# Substitutions in a minibinder against the chaperone NapD

NapD is a bacterial chaperone that binds the signal peptide of the periplasmic nitrate reductase NapA.

Target sequence: MNIAGVIVHASPRYKTQVRESLQTLQGVEVHFETPDGRFIVTIEEEEQAIVADTIMNLHKLDGVLSAAMVYQHSEPDEEVENEK

Starting sequence of the 86-residue minibinder: SSSSKYFEIYVVDENGKLKLRITFFVNEDVEISEKEIIKDAIEHLKIVKSIYERRLKKVDGKSRKKIMKRIEYIDETLEILEKQLQ

The predicted pose of the binder on its target:
Amino acid sequence: MNIAGVIVHASPRYKTQVRESLQTLQGVEVHFETPDGRFIVTIEEEEQAIVADTIMNLHKLDGVLSAAMVYQHSEPDEEVENEK
Amino acid sequence: SSSSKYFEIYVVDENGKLKLRITFFVNEDVEISEKEIIKDAIEHLKIVKSIYERRLKKVDGKSRKKIMKRIEYIDETLEILEKQLQ
């Protein structure tokens, strides 16, 4: 499981459209939104390549000015650890 | 070619080992300074940490342990980033 923290900055006119777009994306969770159009987002995916693709798709959304991955973390599956 | 739409910041320790990589994607011809990106990253991580701390009060078991590890990673990352601004 790979977790990425992402800042999505939307144009103020497009804030509602961007929020709705972010909520439709699988693996993406919107945690907080600022009055100036920044969205605090996490991306959780099984593969790091999918996380990278998701970030690239985030910045291409209509109304998005930038997307920045500010941290990345890999977590092991705890259920698998018990056998080894 | 595609690199004109993104850039990376590499943060290394005093021995030169890579500690953190920040990847930033911008749309169109936006000019961004490294210091502004680092300041934005610090602000973002502080907000995310605060959110996780509130969630920690509402979860238990595996979810609590998972959130605690995320907070620890955020704190380590914040320390690295704040040193870059000095």

The site comprised an edge of NapD's β-sheet, the adjoining sheet face and a neighboring helix. In the starting model, the binder's second strand paired with target A67 and M69 through backbone hydrogen bonds. Its first helix lay across target I7, I40 and V70, while its second helix met the stretch from target Y71 to E75. All structures and outcomes here came from computation, with no experimental measurement.

## I22W, E43K and H44D

The calculation disfavored the candidate combining I22W, E43K and H44D. In the parent sequence, the best design up to that point, I22 rested on target V70 and E43 formed a salt bridge with target R38. Binder H44 sat among target G5, I7, I40 and V70 and hydrogen-bonded to the backbone of V6. The candidate could not be placed reliably. Added bulk, repulsion from R38 and a buried carboxylate were all plausible causes.

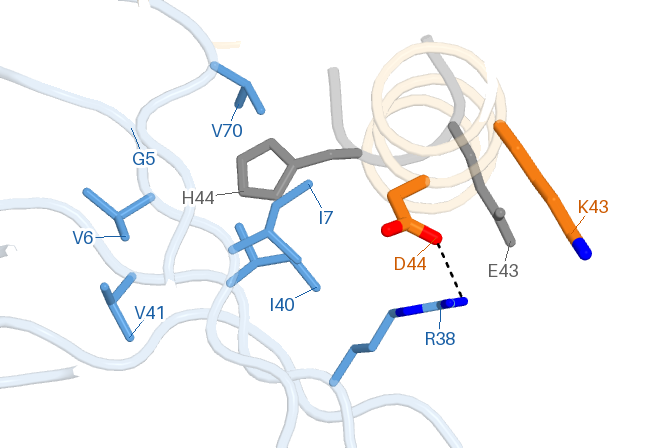
H44D and E43K near target G5, V6, I7, R38, I40 and V70, with old side chains in gray, new ones in orange and target residues in blue. Each close-up shows one of several predicted models, with close polar atoms joined by dashes; the text follows the consensus of the predictions, so the two can differ.

## Y73V

Y73V made no appreciable difference and was not kept. On the binder's second helix, the tyrosine had touched target Y71, Q72 and H73 and hydrogen-bonded to the Q72 backbone. Valine retained only the packing against Y71 and H73, suggesting that the Q72 interaction contributed little.

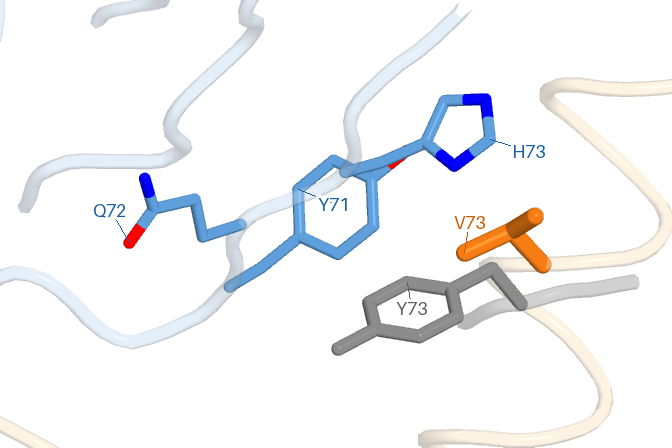
Y73V beside target Y71, Q72 and H73.

## F25R, H44Y and Y73L

Together, F25R, H44Y and Y73L were disfavored, and no dependable complex emerged. Binder F25 had reached from the pairing strand to I55, M56 and H59 on the target helix. Arginine may have suited that largely nonpolar patch poorly, and tyrosine may have been too large for the histidine's place, but neither effect could be separated from Y73L.

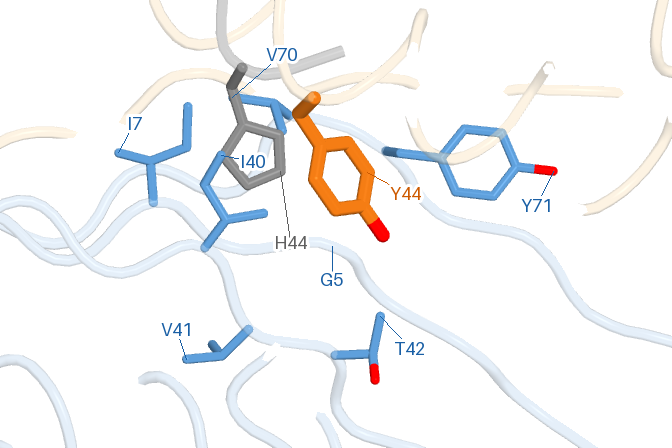
H44Y among target G5, I7, I40, T42 and V70.

## I22L, A41R and L45K

A candidate with I22L, A41R and L45K was disfavored by the calculation. Binder I22 and A41 had both leaned on target V70, and binder L45 on target Y71. The new binding geometry was uncertain, although two long, charged side chains probably fitted this hydrophobic surface badly.

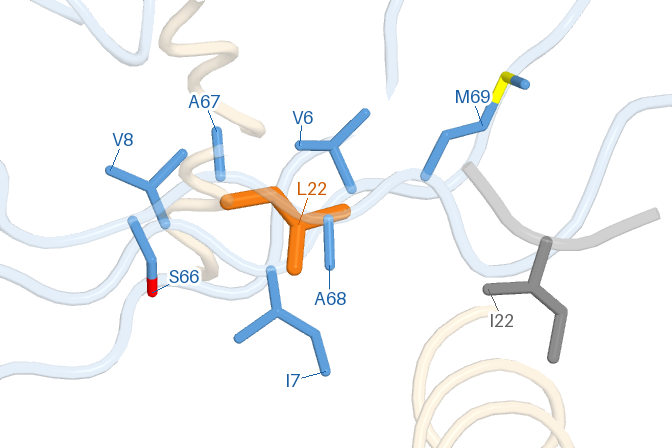
I22L, overlaid on the parent's pose, near target V6 to V8 and S66 to M69.

## V48I

The calculation was essentially indifferent to V48I, so the parent sequence stood. On the binder's first helix, valine had only grazed target I40 and Y71. The larger isoleucine packed against I40, but binder H44 lost its hydrogen bond to the target V6 backbone, possibly offsetting the gain.

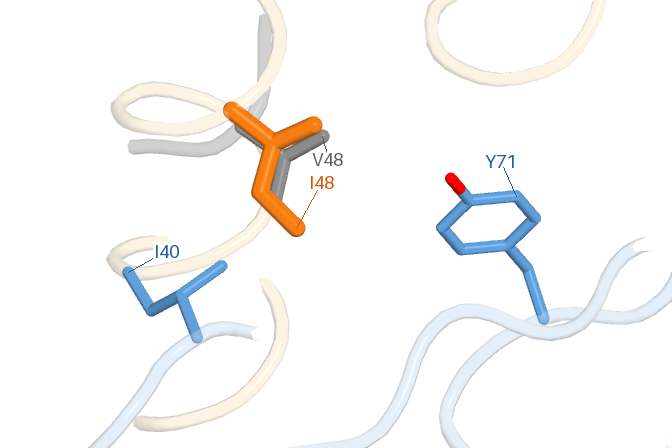
V48I next to target I40 and Y71.

## R70Q

R70Q was favored by the calculation and entered the parent sequence. From the binder's second helix, arginine had touched target I3 and formed salt bridges with E44 and E75. Glutamine instead hydrogen-bonded to target Y71 and H73 and packed against H73.

The binder also shifted, bringing its D40, I47 and V48 against target I7, H31 and Y71, respectively. Its E43 lost the salt bridge to target R38, and its H44 and I47 moved off target I7 and F32. A shorter, neutral amide apparently allowed a better overall fit, even at the cost of charge pairs.

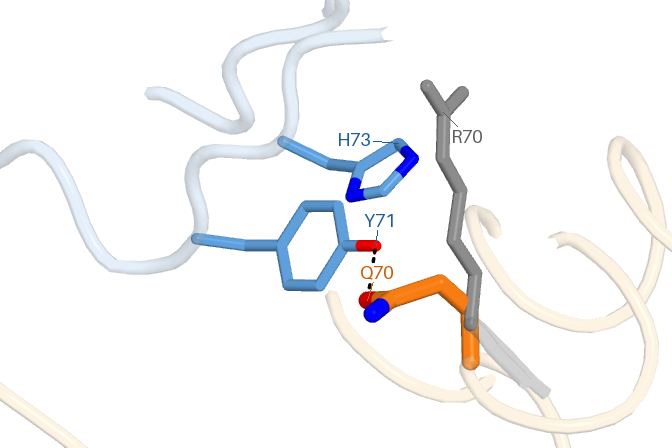
R70Q with target Y71 and H73, the old binder superimposed on the new pose.

## E36Y and I47Q

The pair E36Y and I47Q was strongly disfavored and yielded no trustworthy pose. Both lay on the binder's first helix, where E36 had only skimmed target R38 but I47 had packed against target H31 and I40. Making that nonpolar contact polar seemed the likelier problem, though it was not tested alone.

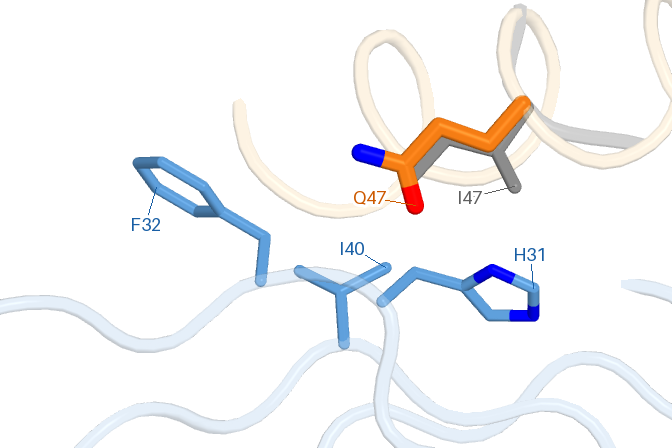
I47Q, overlaid on the parent's pose, near target H31, F32 and I40.

## L45F, Y52F and K65R

The calculation favored L45F, Y52F and K65R, and all three were carried forward. Binder F45 kept leucine's contact with target Y71 and also reached V70. Binder F52 gave up tyrosine's hydrogen bond to target Y71 while keeping the packing and adding target I3. Position 65 had no persistent contact before or after, and binder I51 settled against target H31. Broader nonpolar coverage by the first helix probably helped.

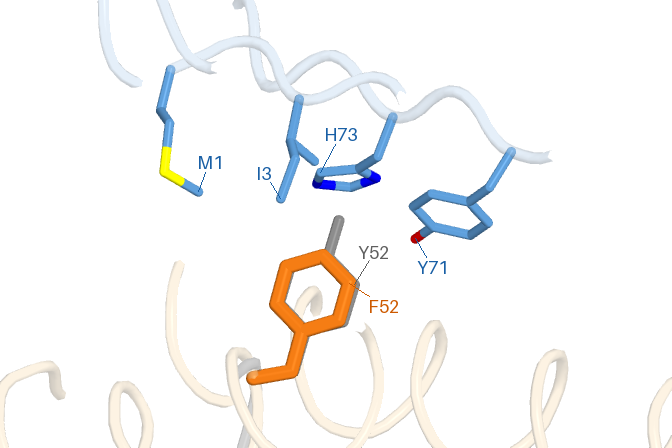
Y52F near target M1, I3, Y71 and H73.

## L20F

On its own, L20F was disfavored. Leucine and phenylalanine at this position on the binder's second strand both merely brushed target V70, and binder V26 gained a contact with target S66. These contacts did not explain the result.

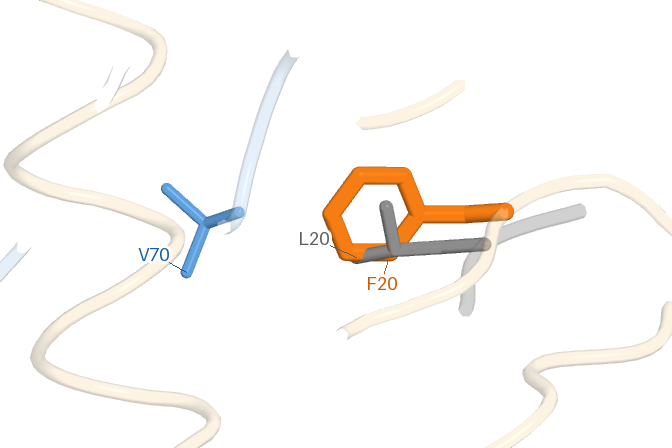
L20F beside target V70.

## L20M, F45I and I67L

The combination of L20M, F45I and I67L was disfavored by the calculation. Binder M20 reached target V70 and binder V26 met target S66, while position 67 stayed out of steady contact. However, I45 lost the phenylalanine's hold on target V70, and binder Y73 came away from target Y71. The lost aromatic packing may have outweighed the gains.

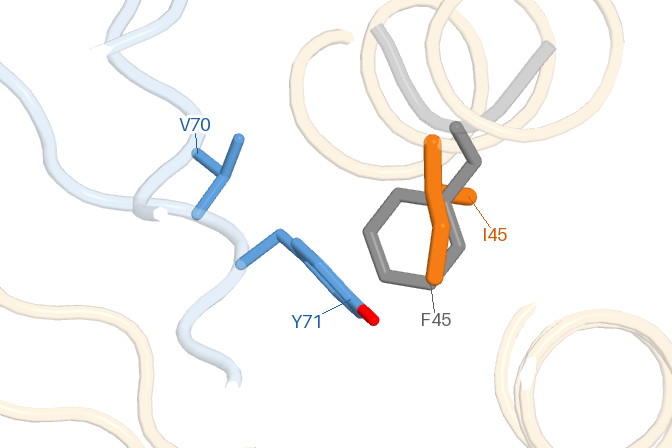
F45I with target V70 and Y71.

## V26M, D40N and S63P

V26M, D40N and S63P were heavily disfavored as a group. Binder D40 had packed against target I7 and formed a salt bridge with R38, whereas asparagine offered only a hydrogen bond to R38. Binder M26 packed against target S66, but binder A41 and I74 lost target V70 and Y71, respectively. Position 63 made no lasting contact, yet proline there could have distorted the second helix, so the lost charge was only one possible cause.

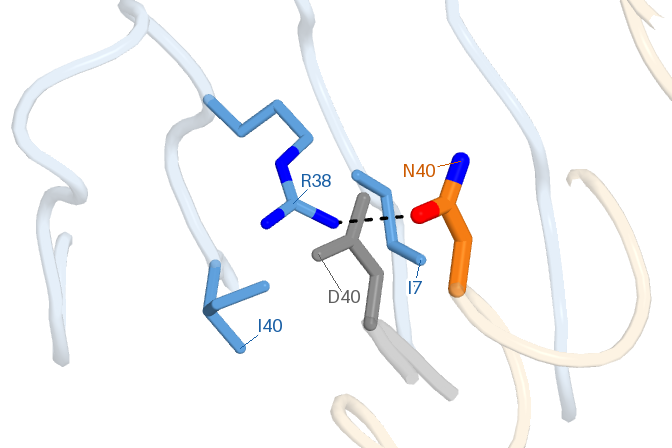
D40N near target I7, R38 and I40.

## Q70R

The calculation strongly disfavored the reversion Q70R. It removed the glutamine that hydrogen-bonded to target Y71 and H73, and the binder no longer had a reliable placement. Arginine had been accommodated in the starting design, so the altered interface appeared to depend on the smaller amide.

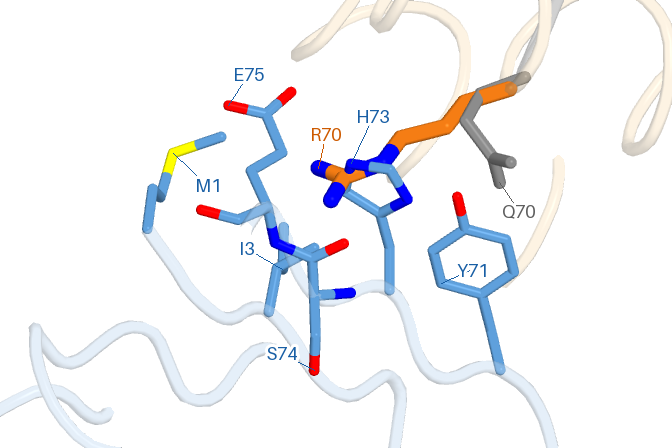
Q70R, overlaid on the parent's pose, near target I3, Y71, H73 and E75.

## Q70M

Q70M was also disfavored by a wide margin, with no convincing complex predicted. Methionine is neutral and close to glutamine in size, but cannot reproduce its hydrogen bonds to target Y71 and H73. This suggested that glutamine's value lay in its polar group, beyond simply removing arginine's charge.

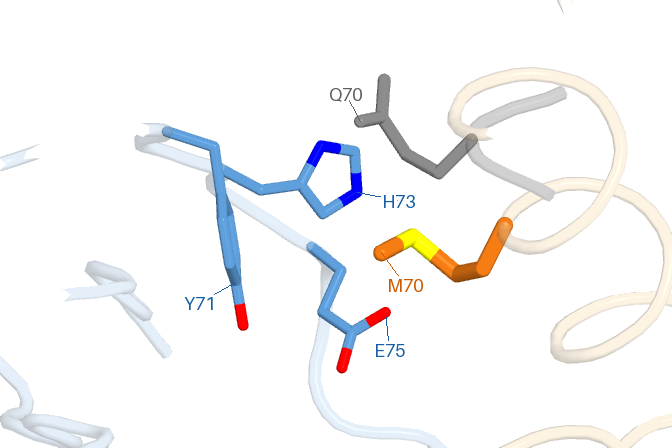
Q70M beside target Y71, H73 and E75.

## Y6V, F25L and K66R

The candidate carrying Y6V, F25L and K66R was favored and became the parent sequence. Binder K66 had scarcely reached target E75 and P76, whereas arginine packed against both and formed a salt bridge with E75. Binder L25 lost target I55 but kept M56, H59 and the backbone bond to A67. Position 6, on the binder's first strand, had no stable contact in either form, and binder Q70 lost its hydrogen bond to target H73. The new charge pair was a plausible source of the gain, though no candidate isolated it.

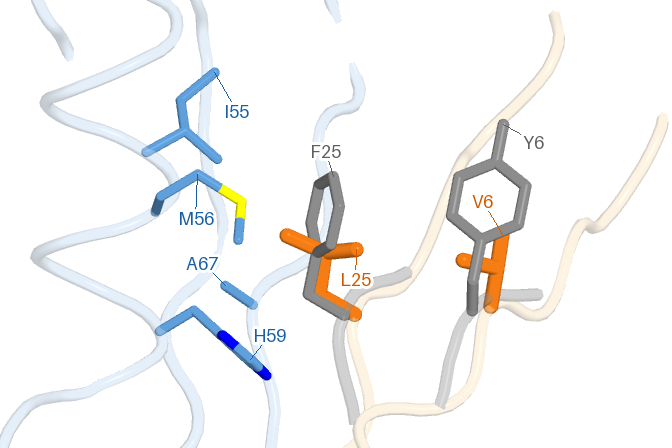
F25L and Y6V, shown with target I55, M56, H59 and A67.

## S4T and F24I

S4T with F24I was favored by the calculation, and both were retained. Near the binder's N terminus, serine's hydrogen bond to target H59 gave way to packing by threonine. Binder I24 touched target A68 as phenylalanine had, and binder Q70 regained its hydrogen bond to target H73. Isoleucine's β-branched side chain generally suits strands and may have supported the pairing, but the two substitutions' contributions were unresolved.

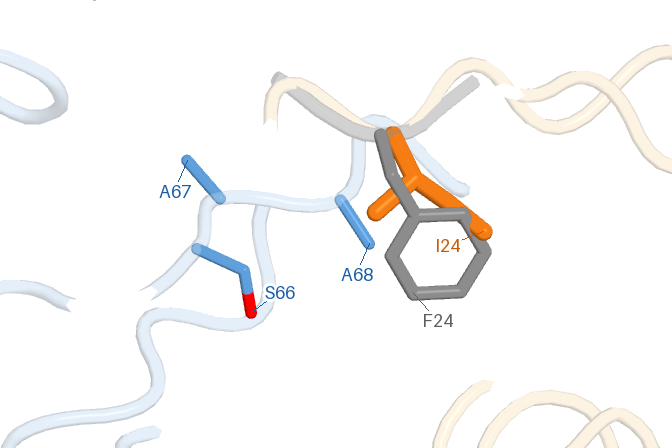
F24I alongside target S66, A67 and A68.

## I47V

The calculation favored I47V, which joined the parent sequence. Valine kept isoleucine's contacts with target H31 and I40. Elsewhere, binder H44 regained its packing against target I7, while binder E36 lost a salt bridge with target R38. Trimming the side chain may have let the first helix sit more comfortably on the sheet.

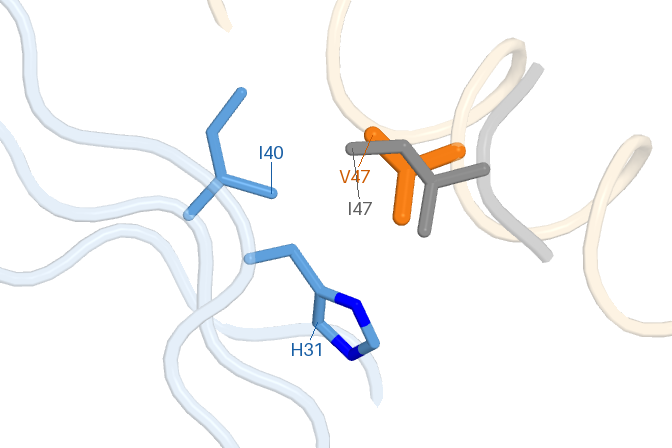
I47V against target H31 and I40.

## T23I and Q70R

Pairing T23I with Q70R was strongly disfavored. Binder I23 preserved the backbone bond to target M69 and added packing there, and binder F52 picked up target I3. R70 kept glutamine's interactions with target H73 and formed a salt bridge with E75, but lacked the hydrogen bond to Y71. Binder R66 also slipped off target P76. Given the earlier single reversion, arginine was the more likely liability.

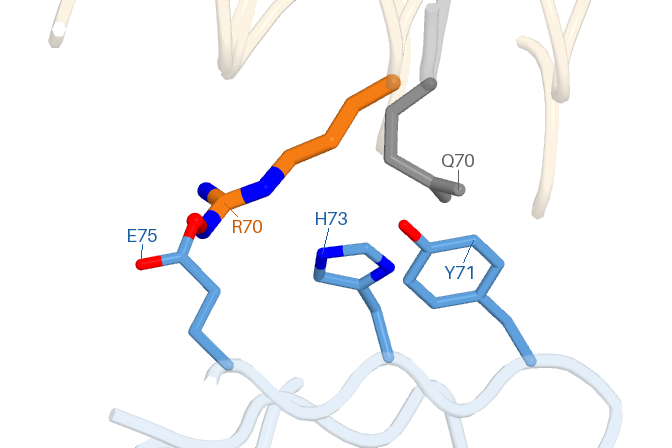
Q70R with target Y71, H73 and E75.

## H44A, Q70R and Y73V

H44A, Q70R and Y73V were disfavored in combination. Binder H44 had packed against target G5, V6, I7, I40 and V70 and hydrogen-bonded to the backbones of V6 and V41, while alanine hardly reached this surface. Target Y71 lost both the hydrogen bond from binder position 70 and the packing from position 73, and binder R66 left target P76. New contacts from binder F45 to target V70 and binder I51 to target T42 evidently did not compensate.

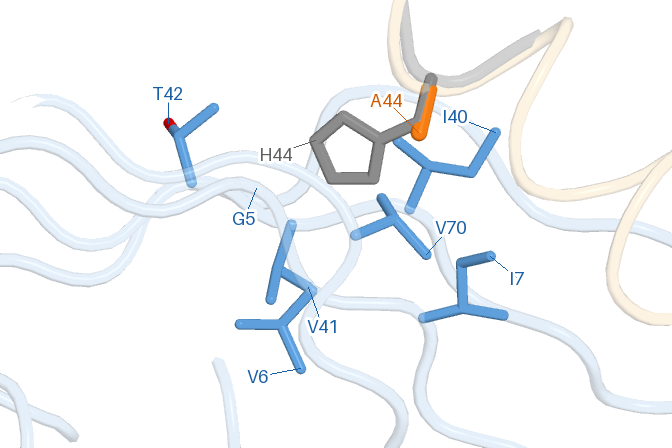
H44A among target G5, V6, I7, I40, V41 and V70.

## The resulting design

The best design was the one produced by I47V, carrying S4T, Y6V, F24I, F25L, L45F, I47V, Y52F, K65R, K66R and R70Q. The calculation strongly favored it over the start and predicted its interface with confidence.

Final sequence: SSSTKVFEIYVVDENGKLKLRITILVNEDVEISEKEIIKDAIEHFKVVKSIFERRLKKVDGKSRRRIMKQIEYIDETLEILEKQLQ

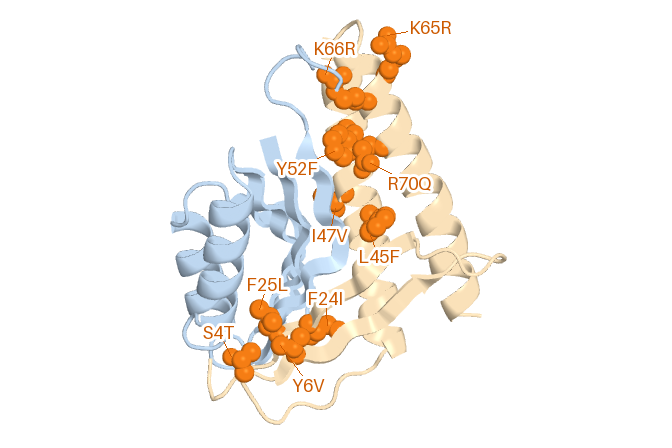
The whole final complex, with NapD in pale blue, the binder in pale orange and side chains that differ from the start as orange spheres.

## What the predictions favored against NapD

The favored designs extended NapD's sheet, with binder T23, L25 and N27 making backbone bonds to target M69, A67 and L65. Nonpolar side chains at binder positions 22, 24 and 25 covered target V70, A68 and H59. Along the first helix, the preferred arrangement placed a small A41 against target V70, a compact V47 against target H31 and I40, and F45, V48 and F52 around target Y71.

Among polar positions, the clearest preference was for glutamine at binder position 70, hydrogen-bonded to target Y71 and H73. The best model also had binder H44 reaching the target backbone, with binder D40, R55 and R66 paired with target R38, E44 and E75, although none of these was varied alone.

The predictions argued against arginine or methionine at binder position 70 and phenylalanine at 20. With less certainty, because the substitutions came in groups, they also argued against replacing H44, neutralizing D40, putting proline in the second helix, or placing charged or polar side chains at the packing positions 25, 41, 45 and 47.